The target is a helix-turn-helix transcriptional regulator from Paenibacillus: MNTEYDEQPVPMTTMDQVIHSFADHYQLTKRESEIMNLMVVYGYSNKELASHCMISEKTVKNHIEKIRNKVGAGSTRKLLSSFIVHQFTAQ

We start from this antibody Fv, numbered sequentially along each chain: VH: EVQLQQSGPELVKPGASVKVSCKASGYTFTDYAIYWVKQNHGESLEWIAYILPIKDTAFYNQKFQGKATVTLDKSSSTAFMHLNSLTSEDSAVYYCARLHDESSFWGQGTLVTVSA VL: QAVVTQESALTTSPGETVTLTCRSSTGALAQGYGANWVQEKPDHLFSGLIGVTGNRLPGVPARFSGSLTGDKAVLTITGAQTEDEAIYFCALYESFSLVFGGGTKLTVL

Predicted complex (target, then binder):
Amino acid sequence: MNTEYDEQPVPMTTMDQVIHSFADHYQLTKRESEIMNLMVVYGYSNKELASHCMISEKTVKNHIEKIRNKVGAGSTRKLLSSFIVHQFTAQ
Amino acid sequence: EVQLQQSGPELVKPGASVKVSCKASGYTFTDYAIYWVKQNHGESLEWIAYILPIKDTAFYNQKFQGKATVTLDKSSSTAFMHLNSLTSEDSAVYYCARLHDESSFWGQGTLVTVSA
Amino acid sequence: QAVVTQESALTTSPGETVTLTCRSSTGALAQGYGANWVQEKPDHLFSGLIGVTGNRLPGVPARFSGSLTGDKAVLTITGAQTEDEAIYFCALYESFSLVFGGGTKLTVL
Repeated sequence: MNTEYDEQPVPMTTMDQVIHSFADHYQLTKRESEIMNLMVVYGYSNKELASHCMISEKTVKNHIEKIRNKVGAGSTRKLLSSFIVHQFTAQ
Repeated sequence: EVQLQQSGPELVKPGASVKVSCKASGYTFTDYAIYWVKQNHGESLEWIAYILPIKDTAFYNQKFQGKATVTLDKSSSTAFMHLNSLTSEDSAVYYCARLHDESSFWGQGTLVTVSA
Repeated sequence: QAVVTQESALTTSPGETVTLTCRSSTGALAQGYGANWVQEKPDHLFSGLIGVTGNRLPGVPARFSGSLTGDKAVLTITGAQTEDEAIYFCALYESFSLVFGGGTKLTVL
């Protein structure tokens, strides 16, 4: 039981930590990071995102478009691919 | 027409529990979250919890964890809030609301009075 | 943990333009979140006014408008009327939580 290592921050090892790293890398706002997390990690549809976030589906789509523009992804599928690649390369 | 109809006023003794209902109509119940809000004597508002019918998942204000439990019945399009171990500090008007950036619907409120 | 701050009271006159403000202690309004505006009239009558995107909700008079400037949300009443005397709450959703401001009591004299 080493006291010095017990006091150090826990390394990032969860999917939430991967989202945080991804958001920092692409300079996502906190709102964009929240939507990315719900969409990718929890699998929320645009309708479920809208209900959870108290916004319209149109507003959800606008947020997703802003995220895609920051990441350089032309589609939601490419956005997911960018997240997966980030998970492997950001280590 | 969207309506949120709440159950009637409650007069109860300290230590009792109450269950407030919120019957939703005029829309697809699973499309929107239901929020529960407390209005205190000083007219301030506190969010208690919200529940997502489509995910059957509730999220709570930390201040109300252990005090409030929110549930729903999809077949009757009704949300419920259960308050336990009531004290005089729980005396308030309680609202259910469907809050959204394109619409806002409030129940009529349920007065809960906790009196010895 | 977030605190949403509003003016406690404001006074205006019929026909005047008045602005109400709303800020979050977390800086959420600068981080892509918006605020809902809700009006409370006597007998606990709550009406939504402005959605998080600044949209005026259906049935709300055109004199009400919402905007976001930097880290604050603003409700503007252009040409206030005596019937606008009410309490105005700002509500902000952030991180699975909804937080209400303390409310602004608007007096129209």

Every structure and outcome here comes from a model's prediction, and none has been measured in the lab.

Round one is VH Y50P + VL Y33R, and the modelled interface deteriorates sharply. In the starting design, our first reference, VH Y50 hydrogen-bonds to target H52, while VL Y33 lies against target K30, R31 and E34 and hydrogen-bonds to that glutamate. The mutant cannot be placed reliably on the target. Proline cannot make tyrosine's bond, and arginine brings positive charge toward two basic residues, so either could be responsible.

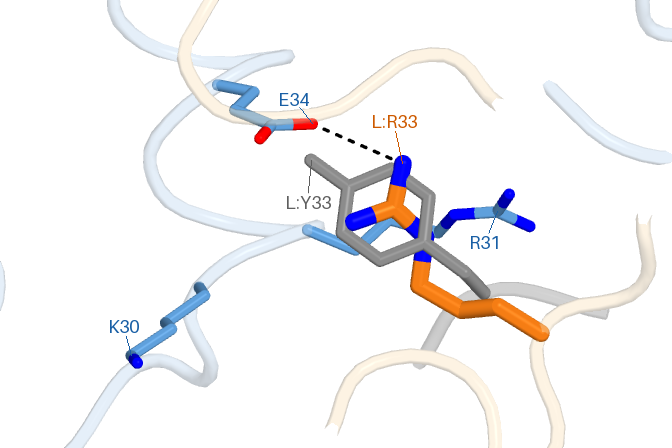
VL Y33R beside target K30, R31 and E34, with the old side chain in gray, the new one in orange and the target's residues in blue. Throughout, dashed lines are the polar contacts of just the one model drawn; the discussion ignores those that don't recur across predictions.

Round two tests VL Y33M alone, for a large predicted loss. Again, no trustworthy complex emerges. Methionine is hydrophobic, but it has neither a flat ring to lay against target K30 and R31 nor a hydroxyl for target E34. This reference appears to depend on those contacts.

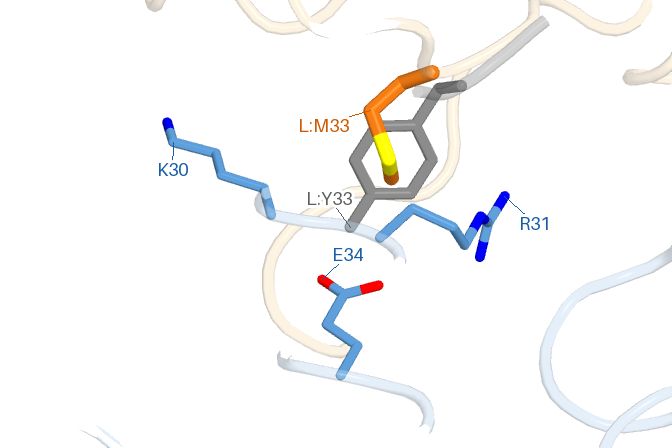
VL Y33M with target K30, R31 and E34.

In round three, VL Y33G + VL Y93W, predicted binding is much weaker and the binding mode is uncertain. Glycine removes the side chain facing target K30, R31 and E34. Tryptophan replaces a tyrosine that hydrogen-bonds to target H52 and touches target C53. With two sites disturbed, we cannot divide the blame.

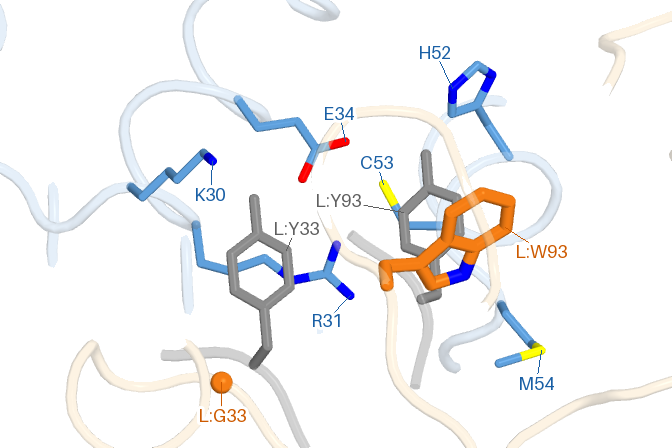
VL Y93W + VL Y33G laid onto the earlier design's pose, with target K30, R31, E34, H52, C53 and M54.

Round four, VH Y32H, outperforms the reference in silico. Both tyrosine and histidine only graze target S51, so the local contacts do not explain the gain. Elsewhere, VH I54 picks up target K47, VH H100 picks up target M54 and VL Y93 settles against target E34. Meanwhile VH D31 loses its packing against target K47, and some contacts with target S56 go. We carry VH Y32H forward in the new reference.

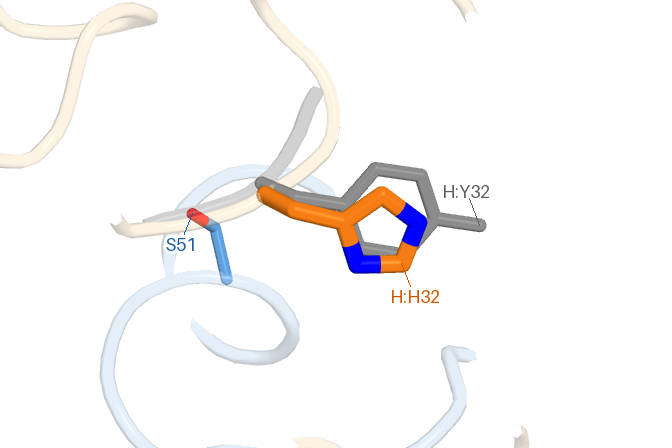
VH Y32H next to target S51.

Round five combines VH A33V + VH Y35E + VL Y33K and underperforms badly in silico, leaving no dependable complex to inspect. Valine adds bulk where alanine just reaches target S51. Glutamate puts a charge where a ring rested on hydrophobic target M54, and lysine would face the like charges of target K30 and R31. Any of these could hurt.

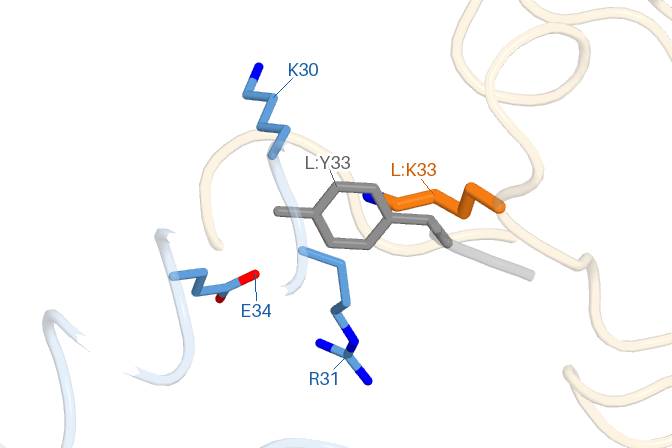
VL Y33K laid onto the earlier design's pose, with target K30, R31 and E34.

With VH I54E + VH F59Y + VL Y33F in round six, the modelled interface deteriorates. VH I54 lies against target K47 and E48, whereas the glutamate only brushes the lysine, perhaps repelled by its acidic neighbour. The ring at VH 59 switches from target H52 to target Y44. VL F33 keeps tyrosine's packing but loses the hydrogen bond to target E34. We cannot tell which change costs most.

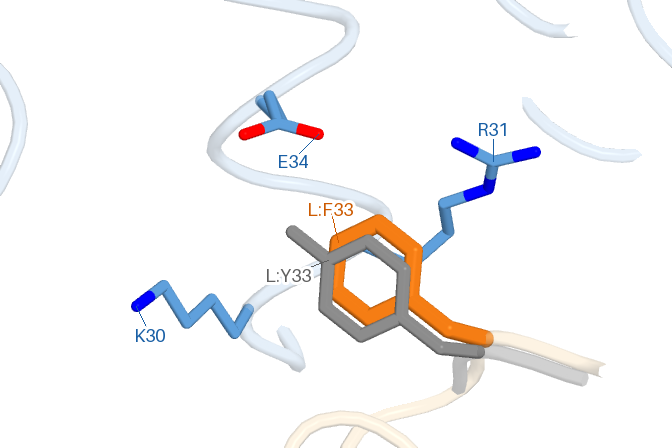
VL Y33F among target K30, R31 and E34.

Round seven is VL G34Y, and predicted binding is weaker. Glycine has no consistent contact, while tyrosine reaches target I55, T59 and H63, and VH D101 gains hydrogen bonds to target S56 and T59. However, VH H100 loses its bond to the backbone of target I55, and VL Y93 lets go of target E34. In this setting, the ring may win its contacts by displacing more useful ones.

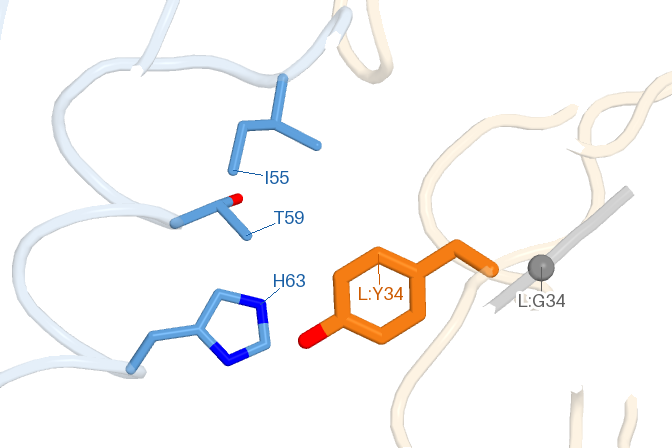
VL G34Y with target I55, T59 and H63.

Round eight, VH D101E + VL S95D + VL L98W, brings a large predicted loss and no reliable placement. VH D101 pairs backbone to backbone with target M54 and leans on target I55, an arrangement a longer side chain might strain. VL S95 and VL L98 only skim target E34 and M54, respectively. Aspartate could repel the first and tryptophan could crowd the second.

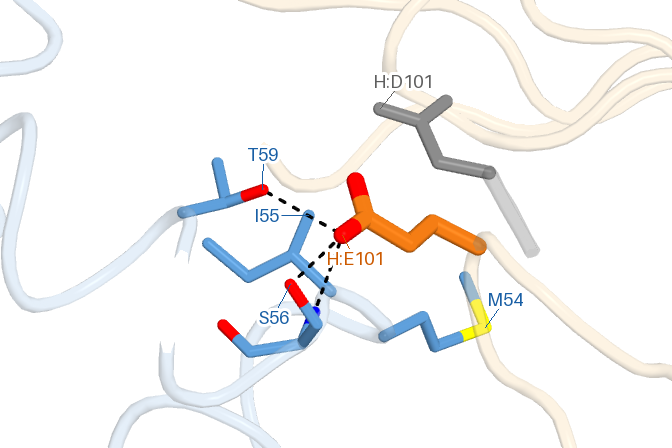
VH D101E alongside target M54, I55, S56 and T59.

In round nine we have VH Y50F + VL L29I, and predicted binding is far weaker, with no settled binding mode. Phenylalanine lacks the hydroxyl that bonds to target H52. VL L29 has no regular contact with the target, so any effect of isoleucine is probably indirect, perhaps through loop shape. The pair does not separate these possibilities.

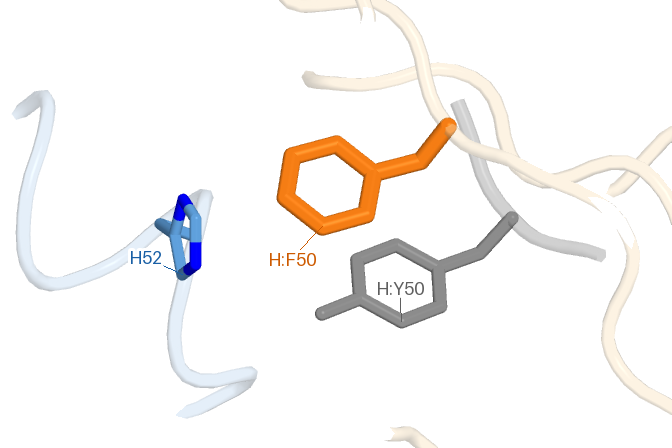
VH Y50F beside target H52.

Round ten is VH L52H + VH E102H + VL S95R, and the modelled interface deteriorates severely. VH L52 nestles among target Y44, S51 and H52, where a polar ring may fit poorly. VH E102 rests against target S56, and VL S95 lightly touches target E34. The mutant's position is too uncertain to show what replaces those contacts.

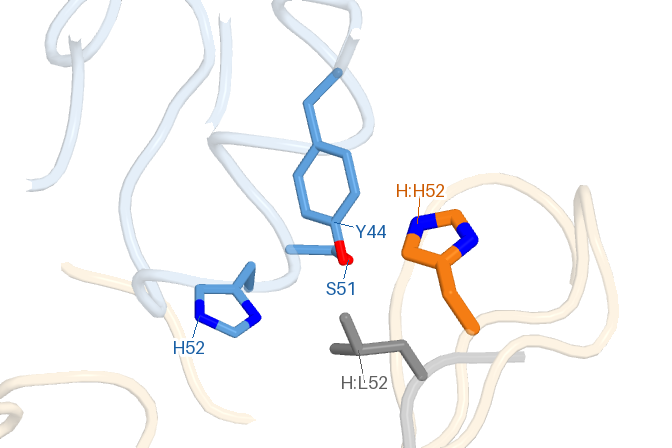
VH L52H with target Y44, S51 and H52.

Round eleven, VH A33S + VH Y50F + VH E102Y, underperforms in silico. Serine turns a glancing contact into hydrogen bonds with target S51, and the new tyrosine touches target S56 as glutamate did. But VH F50 loses the bond to target H52 and hardly reaches it, while VH H100 comes away from target M54. New hydrogen bonds do not guarantee a better design.

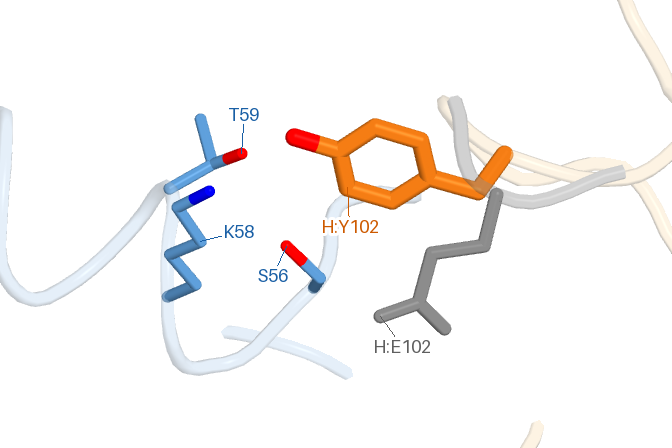
VH E102Y near target S56, K58 and T59.

For round twelve, VH H100Q + VL E94Y, the result is a predicted loss. Glutamine preserves the hydrogen bond to the backbone of target I55 but gives up histidine's contact with target M54. Tyrosine trades a salt bridge to target K30 for a hydrogen bond and packing, and VL Y93 loses its hold on target E34. Either mutation could account for the decline.

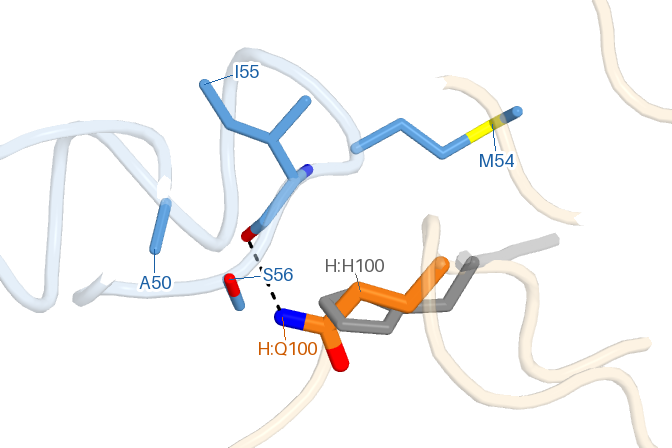
VH H100Q with target A50, M54, I55 and S56.

Round thirteen pairs VH Y50F + VL Y93R, and the modelled interface improves. Phenylalanine stays against target H52 without the hydrogen bond. Arginine keeps tyrosine's contact with target M54 but not those with target E34, and the backbone of VL S95 gains a bond to target H52.

VH Y50F also appears in two losing combinations, so its partners seem to matter, and the hydroxyl is evidently dispensable here. Neither mutation is tested alone, and both go into the new reference.

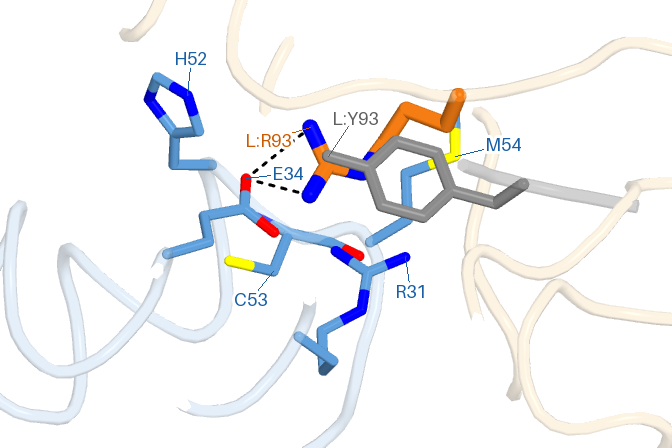
VL Y93R among target R31, E34, H52, C53 and M54.

In round fourteen, VH F50W, predicted binding is weaker. Both rings lie against target H52, and the only contact lost is between VL Y33 and target R31. The larger ring may nudge its surroundings, but the contacts offer no clear explanation.

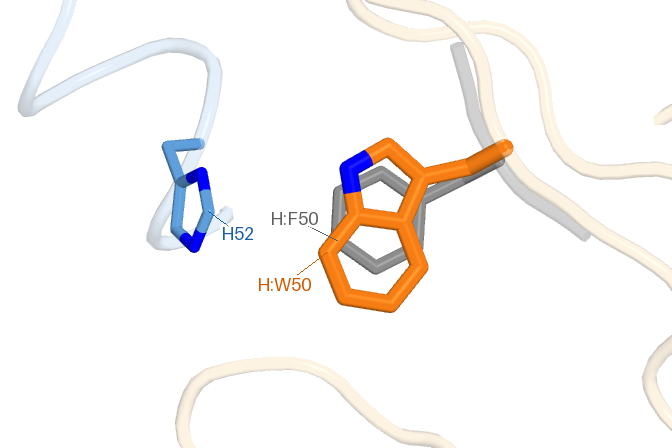
VH F50W next to target H52.

Round fifteen, VH H32F + VL G34Y + VL N36V, yields a predicted gain and becomes the reference. The contacts do not explain it. VH F32 grazes target S51 as histidine did, VL V36 drops asparagine's faint contact with target M54, and VL Y34, like glycine, has no consistent partner on the target. Elsewhere, VH D31 loses its salt bridge to target K47, VH A33 its backbone bond to target S51, and VL Y33 its contact with target R31.

Recall that VL G34Y alone reaches the target and underperforms in round seven. With different neighbours, the ring may sit differently and help shape the antibody's own loops.

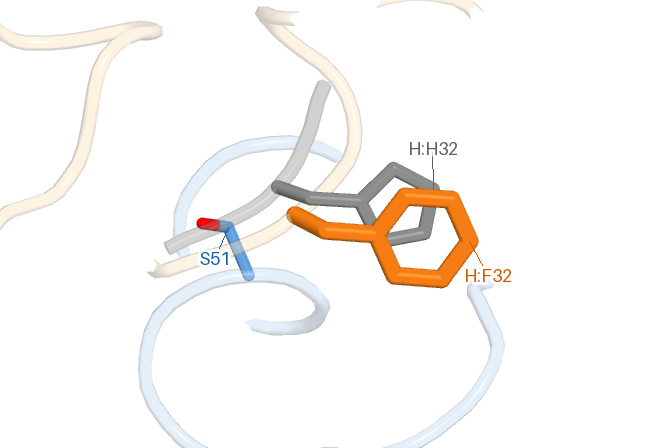
VH H32F beside target S51.

Round sixteen is VH F32Y + VL Y33N, and predicted binding is essentially unchanged, so the reference stays. Either ring at VH 32 only skims target S51. VL Y33 by now touches just target K30, and asparagine does the same. That reduced role may be why a position so sensitive in round two now tolerates a change.

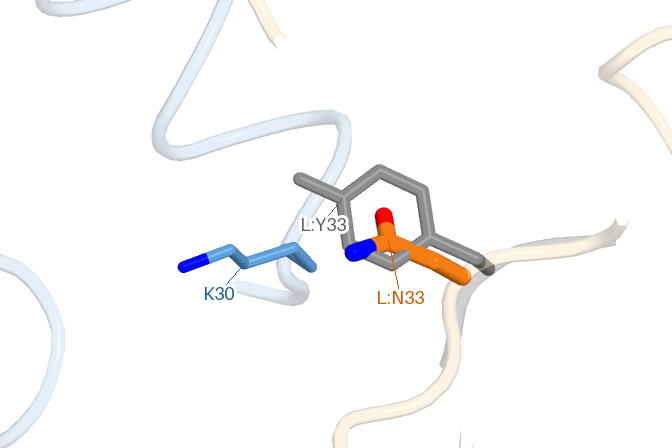
VL Y33N with target K30.

With VH F50V + VH L99Y + VL S95D in round seventeen, we see a large predicted loss, and the antibody sits differently on the target. VH 50 loses its contact with target H52, and VH 99 its contact with target M54. VL S95 touched target E34 and bonded through its backbone to target H52. The aspartate instead forms a salt bridge with target R31 while lying close to the like charge of target E34. The new bridge apparently cannot make up for the rest.

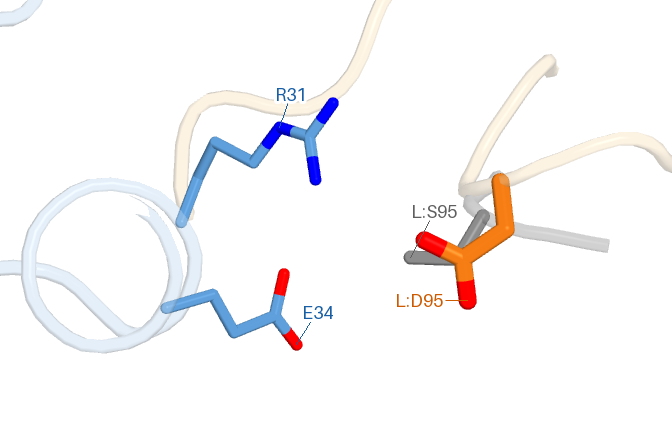
VL S95D with target R31 and E34, the old binder laid onto the new pose.

The best design overall comes from round fifteen and far outperforms the start in silico. Relative to the start, it carries VH Y32F + VH Y50F + VL G34Y + VL N36V + VL Y93R: VH: EVQLQQSGPELVKPGASVKVSCKASGYTFTDFAIYWVKQNHGESLEWIAFILPIKDTAFYNQKFQGKATVTLDKSSSTAFMHLNSLTSEDSAVYYCARLHDESSFWGQGTLVTVSA VL: QAVVTQESALTTSPGETVTLTCRSSTGALAQGYYAVWVQEKPDHLFSGLIGVTGNRLPGVPARFSGSLTGDKAVLTITGAQTEDEAIYFCALRESFSLVFGGGTKLTVL

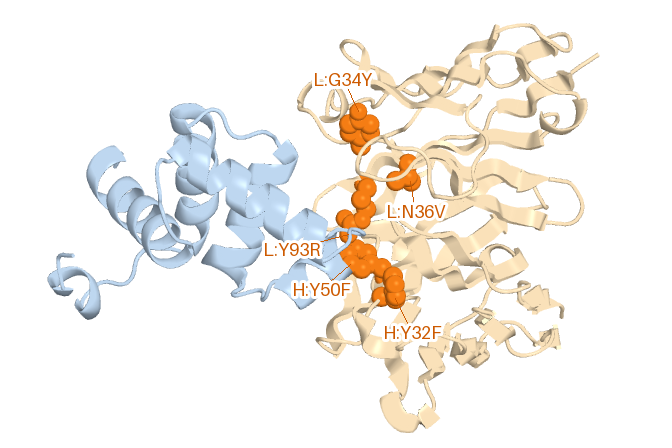
The whole final complex, with the target in pale blue, the binder in pale orange and the side chains that differ from the start as orange spheres.

So what does this target want from a binder? The predictions favor a snug, largely aromatic and hydrophobic surface around target H52 and M54. VH F50, L52 and F59 surround the histidine together with VL F96, which also reaches target L38 and Y42. VH Y35, L99 and H100 meet the methionine, along with VL V52 and R93.

Hydrogen bonds involving backbone atoms tie down the same stretch, linking VL R93 and S95 to target H52, VH D101 to target M54, and VH H100 to target I55. Beside this core, the favored design keeps an aliphatic VH I54 against target K47 and E48, and a positive VH K55 paired with that glutamate.

As for what to avoid, the predictions prefer phenylalanine to tryptophan at VH 50, and they discourage replacing VL Y33 while it engages target K30, R31 and E34 together. They also disfavor combinations that put a charge at VH 35, VH 54 or VL 95, or a ring in place of the leucine at VH 52 or VH 99, though none of those mutations is isolated. And they favor VH F32, VL Y34 and VL V36 as a set despite little direct contact, so judge each mutation together with its neighbours.